User: What surface does this 64-residue minibinder cover on its target, a bacterial cyclic nucleotide-binding domain-containing protein?

Target: MNEGALGRLYEDGETVVNQGEVGNCMHVVQSGQVAVLIAGPGGETQVGTLGTGDVFGEMALFTGEPRTATIRAQGRARILTVDKRQFLRRAHEDPSLAFSILHKMAHRIKELNLEVVRLKGAGAGL

Starting binder: MSKKEIKEEFESSIKKLKEKAKRRLIEEKGLSEKEAREKANEIVDKIVEPYKKIFNNVMEVLDQ

In silico complex, binder last:
Amino acid sequence: MNEGALGRLYEDGETVVNQGEVGNCMHVVQSGQVAVLIAGPGGETQVGTLGTGDVFGEMALFTGEPRTATIRAQGRARILTVDKRQFLRRAHEDPSLAFSILHKMAHRIKELNLEVVRLKGAGAGL
Amino acid sequence: MSKKEIKEEFESSIKKLKEKAKRRLIEEKGLSEKEAREKANEIVDKIVEPYKKIFNNVMEVLDQ
């Protein structure tokens, strides 16, 4: 039997977290997909999709900063909520979650490198 | 990918970001090499700070 809890089931269009909310947990997509949405002048823009095995909200968990995006179920999705204590326990039992976060941080820096190349007139101001 | 390899990639990507930012400051703002390096380091360190914090915390968990 898996030691991890089953996450909550979200129906199509249900919001998991709202941009700007303060939270002390991260989330794991156990099944299905979620849309990553960012508010802008013209309304929400979908900037990504997360699926099974993906994590989100690690920034809020580790830094305490507000959520940077709205996450919404795209179809039915099962999402596990993980606080700091649960993260530590899960990482000891199965380090794949910890490695997922490490890969995500490394990937984000690579994305910043691409953004700097594309940003005209910004200099290094980003 | 191993823990060592991920760490090397993470650190290398930050160094590359600093070099690109420096180059842009020289090209677009006309700063000297030294001024561009110092400003690029300052800007990039600020931007990557939350990612470094998370990365280091998770690395510590894996080391235990």

Reply: Its two helices cover a largely hydrophobic face of the target, running from Phe99 to Val116 and extending to Met59, Phe62 and Phe87. All structures and binding outcomes here are computed, not measured.

User: Would you expect Glu11Tyr/Leu17Glu/Ala21Glu/Val58Leu to help the binder engage the target?

Reply: No, it should hinder engagement greatly, and no reliable pose emerges. In the parent, the best design so far, Leu17 rests on target Leu112 and Asn113, and Val58 sits among hydrophobic side chains. Burying a charge or crowding that pocket could be responsible.

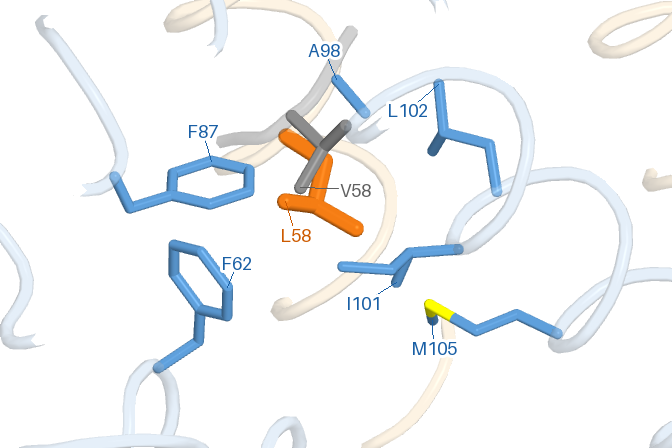
Val58Leu near target Phe62, Phe87 and Leu102, with the old side chain gray, the new orange and target residues blue. Here and below, any dashes link polar atoms that lie close in one sampled model; the text follows the consensus of the predictions, so the two can differ.

User: Does the Ile6Asn/Phe55Met/Leu62Tyr variant bind less well than the parent?

Reply: Yes, far less well in the prediction, with no dependable placement. The parent's Ile6 and Phe55 touch target Leu102, while Leu62 meets Pro95, Ala98 and Phe99. Reshaping them together may spoil the hydrophobic fit.

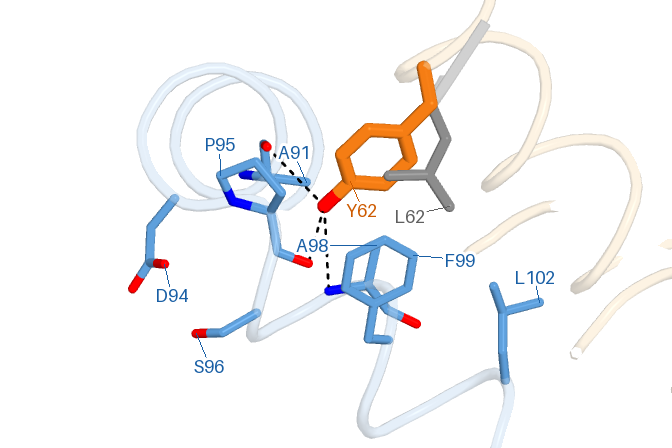
Leu62Tyr near target Pro95, Ala98 and Phe99.

User: Is Ile6Gln/Ser13Ala worse at binding?

Reply: No, predicted binding is comparable. Gln6 keeps target Leu102, adds Phe99 and hydrogen-bonds to the His103 backbone. Ala13 still touches Ile109, though hydrogen bonds to target Asn113 and Arg108 disappear.

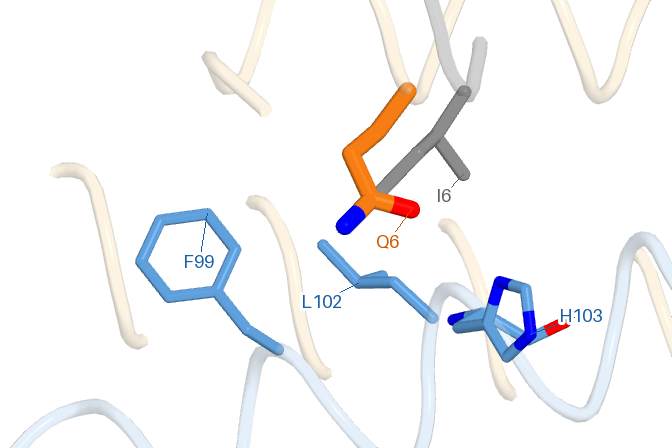
Ile6Gln near target Phe99, Leu102 and His103.

User: Should Met1Ile/Lys20Gln/Val48Met/Lys53Phe help engagement?

Reply: No, it should hinder it severely, leaving the pose uncertain. The parent's Met1, Lys20 and Val48 touch target His103, Val116 and Ile109, respectively. Methionine may be too long at 48, but nothing isolates it.

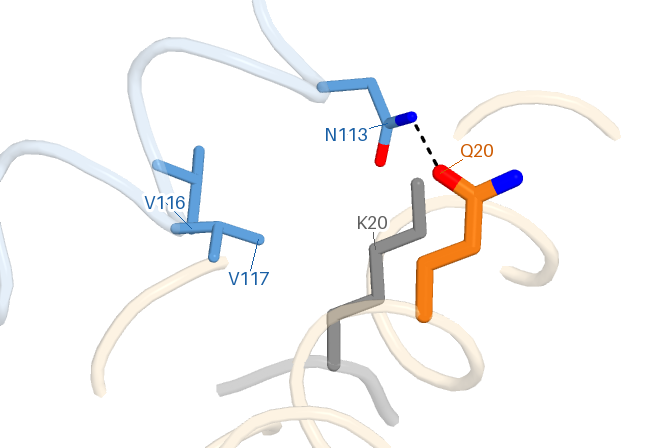
Lys20Gln near target Asn113, Val116 and Val117.

User: Does Lys3Ile/Ser13Ile bind less well?

Reply: Yes, modelled binding is far weaker, without a credible pose. The parent's Lys3 lies on target Phe99 and Ser13 against Ile109. Since alanine is tolerated at 13, branched isoleucine may simply need too much room.

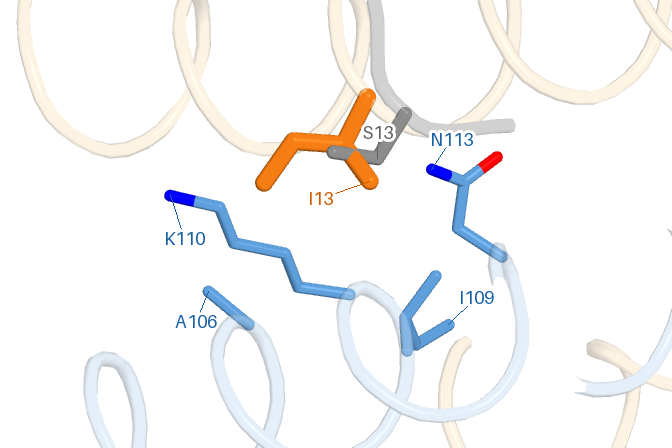
Ser13Ile near target Ile109, Lys110 and Asn113.

User: Is Lys16Thr/Tyr51Trp a worse binder?

Reply: Yes, it is predicted to be much worse and cannot be placed confidently. The parent's Lys16 only grazes the target, whereas Tyr51 nestles among Met59, Met105, Arg108 and Ile109. Tryptophan's larger ring is the likelier problem.

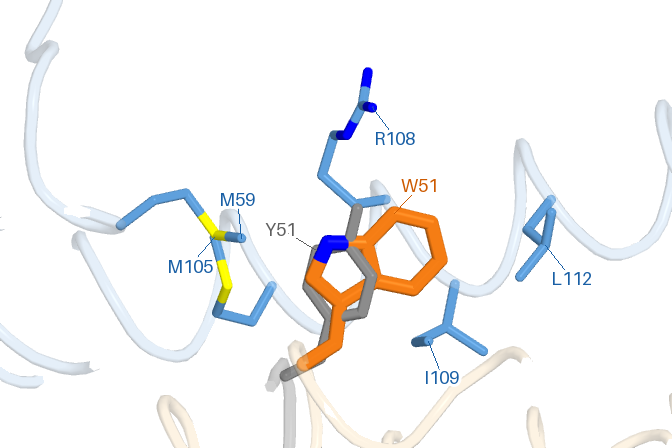
Tyr51Trp near target Met59, Met105 and Arg108.

User: Would you expect Ser13Tyr/Glu28Ser/Val48Phe/Asn57Phe to help?

Reply: No, it should hinder engagement badly, and no trustworthy complex results. The parent's small Ser13 and Val48 both contact target Ile109, so aromatic rings there could push the helices off the surface.

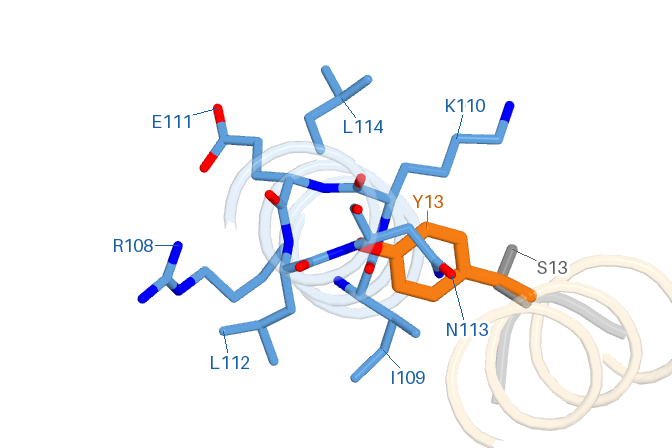
Ser13Tyr, laid onto the parent's pose, near target Ile109 and Asn113.

User: Does Lys20Arg/Arg24Ile/Ile47Lys/Val58Ile bind less well?

Reply: No, it should bind about as well. Ile24 settles on target Val116, Leu119 and Lys120, Lys47 forms a salt bridge with Glu115, and Ile58 keeps valine's contacts. Lost hydrogen bonds to target Asn113 and Arg108 may offset the gains.

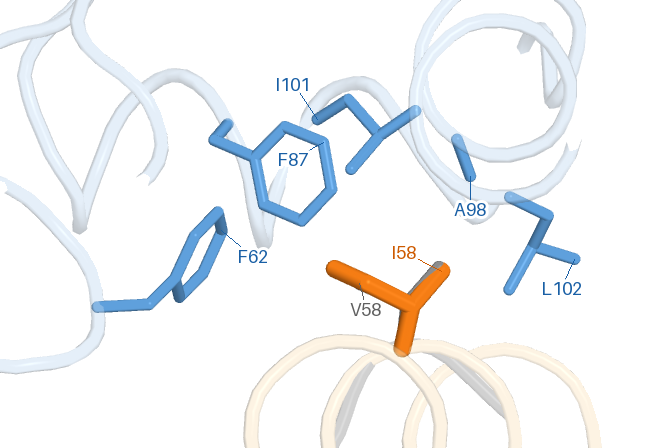
Val58Ile near target Phe62, Phe87 and Leu102.

User: Is Ile6Arg/Asn57Tyr worse at binding?

Reply: No, it is predicted to be better and becomes the parent. Arg6 lies along target Phe99 and Leu102. Tyr57 rests on target Phe62 and Lys84, where asparagine only brushed Phe62. The ring plausibly adds buried surface, though either substitution could contribute.

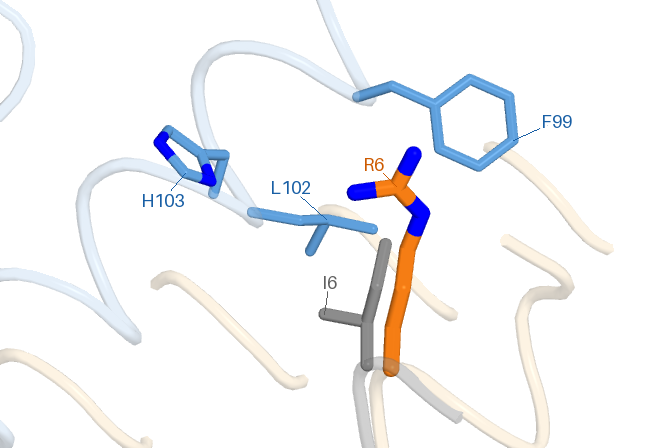
Ile6Arg near target Phe99, Leu102 and His103.

User: Should Arg24Phe/Ile47Val/Tyr51Arg help engagement?

Reply: No, it should hinder it. Phe24 loses arginine's hydrogen bonds to the target backbone, and Val47 scarcely reaches Leu112. Arg51 gives up target Ile109 and Leu112 and puts positive charge beside Arg108, probably causing repulsion.

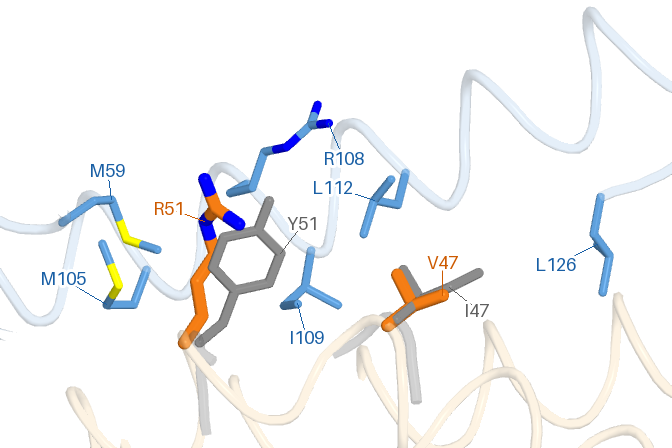
Tyr51Arg and Ile47Val near target Arg108, Ile109 and Leu112.

User: Does Arg6Lys/Glu9Gln/Val48Ala bind less well?

Reply: Yes, less well by prediction. Lys6 keeps arginine's contacts, but neutral Gln9 trades the salt bridge with target Lys110 for contact with Ala106, and little Ala48 hardly reaches Ile109. Either loss could matter.

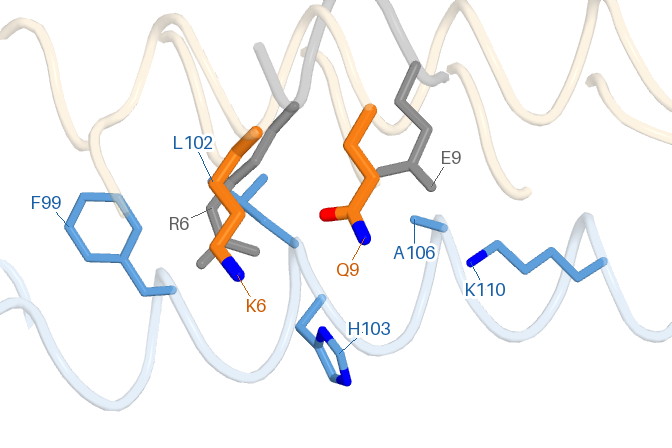
Arg6Lys and Glu9Gln near target Phe99, Ala106 and Lys110.

User: Is Arg24Ile/Lys39Arg/Pro50Lys a worse binder?

Reply: No, modelled binding improves, making this the parent. Ile24 swaps backbone hydrogen bonds for packing on target Val116, Leu119 and Lys120. Lys50 keeps target Met59 and adds a salt bridge to Glu65, while Arg39 just skims Leu126. The credit cannot be divided.

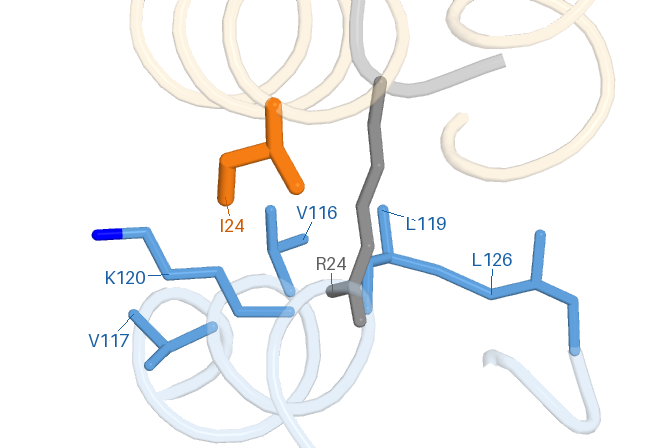
Arg24Ile near target Val116, Leu119 and Lys120.

User: Would you expect Glu9Arg/Leu25Ile to help?

Reply: No, it should hinder engagement. The parent's Glu9 hydrogen-bonds to target His103 and touches Ala106, whereas Arg9 makes no lasting contact, perhaps repelled by Lys110. Ile25 loses a faint touch on target Leu119, and binder Arg6 lets go of His103.

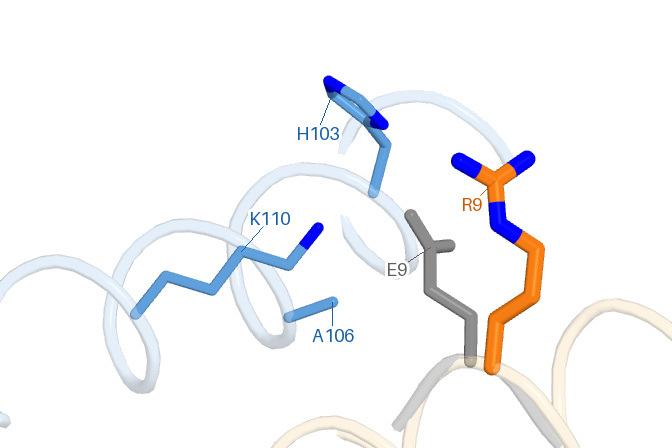
Glu9Arg near target His103, Ala106 and Lys110.

User: Does Lys20Arg/Lys29His/Tyr57Ile bind less well?

Reply: Yes, predicted binding is weaker. Arg20 rests on target Val116 but nears the similarly charged Lys120. His29 leaves target Ala124 and hydrogen-bonds to the Leu119 backbone. Ile57 keeps target Phe62 but loses Lys84, possibly for lack of reach.

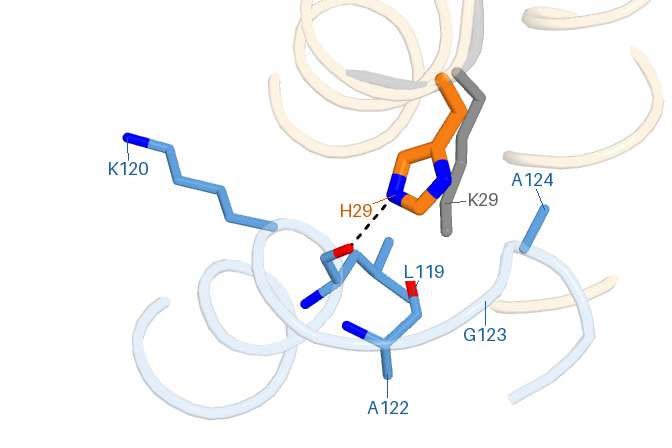
Lys29His near target Leu119, Lys120 and Ala124.

User: Is Ile14Leu/Lys20Tyr/Ala21Leu worse at binding?

Reply: Yes, far worse in the prediction, with no reliable pose. The parent's Ile14 contacts target Ile109, while Lys20 and Ala21 skim Val116. Added bulk may crowd the helices, though the contacts do not settle it.

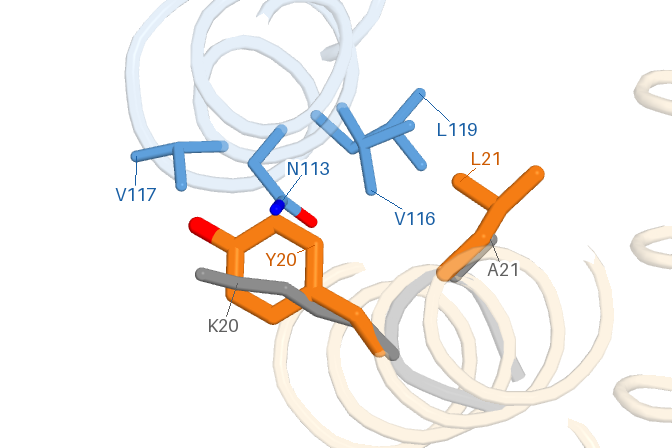
Lys20Tyr and Ala21Leu, laid onto the parent's pose, near target Asn113, Val116 and Leu119.

User: Should Lys20Arg/Lys29His/Ile47Leu/Ile54Val help engagement?

Reply: Yes, it should help, and it becomes the parent. Arg20 hydrogen-bonds to target Asn113, and His29 to the Leu119 backbone while touching Leu126. Leu47 loosens its hold on target Leu112, and Val54 drops Thr63 but keeps Met59, Phe62 and Met105. The substitutions at 20 and 29 also accompany Tyr57Ile, so that earlier setback may reflect losing tyrosine.

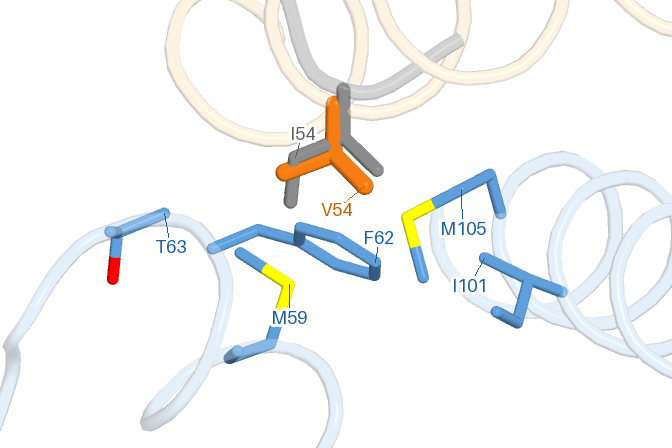
Ile54Val near target Met59, Phe62 and Met105.

User: Does Lys50Phe/Tyr51Phe bind less well?

Reply: Yes, it is expected to bind far less well, and its placement is uncertain. Phe50 cannot keep lysine's salt bridge to target Glu65, and Phe51 removes a hydroxyl beside Arg108. Either could contribute.

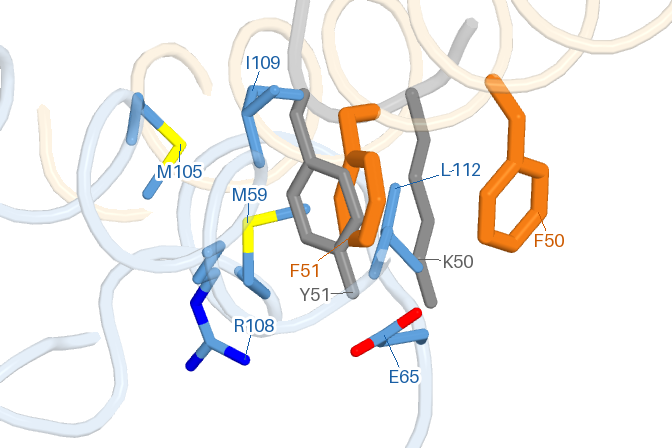
Tyr51Phe and Lys50Phe, laid onto the parent's pose, near target Met59, Glu65 and Arg108.

User: Is Met1Phe/Arg6Gln a worse binder?

Reply: No, the predictions are comparable, so the parent stays. Phe1, like methionine, only grazes target Phe99. Gln6 keeps Phe99 and Leu102 but loses His103, suggesting that arginine's hydrogen bond there is dispensable.

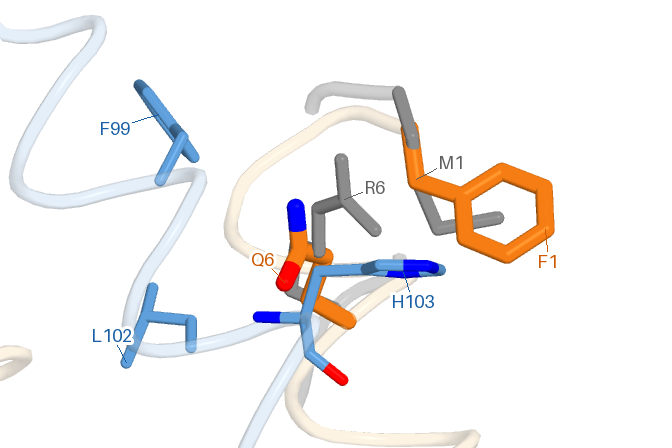
Arg6Gln and Met1Phe near target Phe99, Leu102 and His103.

User: Would you expect Phe10Leu/Val48Ser/Tyr51Phe/Phe55Met to help?

Reply: No, it should hinder engagement greatly. Leu10 loses target Met105 and Ala106 and hardly reaches Ile109, which binder Ser48 and Ser13 no longer cover. Phe51 and Met55 retain the old contacts, so thinner packing around Ile109 seems the likelier cause.

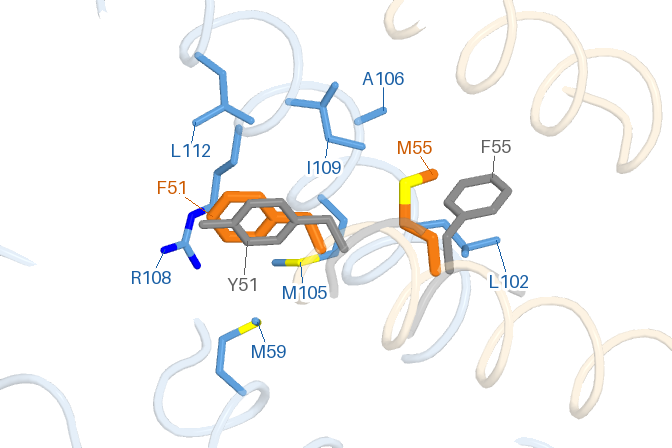
Tyr51Phe and Phe55Met near target Leu102, Met105 and Ile109.

User: Which design comes out best, and what does this target want?

Reply: The best carries Ile6Arg/Lys20Arg/Arg24Ile/Lys29His/Lys39Arg/Ile47Leu/Pro50Lys/Ile54Val/Asn57Tyr and is predicted to bind far better than the starting design, with a confidently modelled interface.

Final binder: MSKKERKEEFESSIKKLKERAKRILIEEHGLSEKEARERANEIVDKLVEKYKKVFNYVMEVLDQ

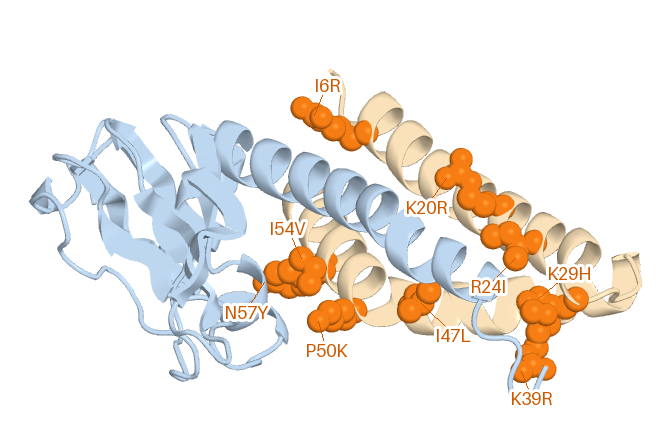
The final complex, with the target pale blue, the binder pale orange and changed side chains as orange spheres.

The predictions favor a closely fitted hydrophobic core. Binder Phe10, Ile14, Leu17, Val48, Tyr51 and Phe55 cover the target's Leu102-to-Leu112 stretch, with a small residue at 13. Compact aliphatic side chains at 54 and 58, together with Val61 and Leu62, cover target Phe62, Phe87 and Ala98.

At the rim, they favor binder Glu9 facing target Lys110, Lys50 facing Glu65, Tyr57 on Phe62 and Lys84, and Ile24 on Val116 and Leu119. Binder Arg20 and His29 supply hydrogen bonds, and position 6 accepts arginine or glutamine.

Because substitutions come in groups, the cautions are inferences: avoid bulk at binder positions 13 and 48, shrinking 10 or 48, replacing Tyr51, negative charge at 17, and positive charge at 9 or 51.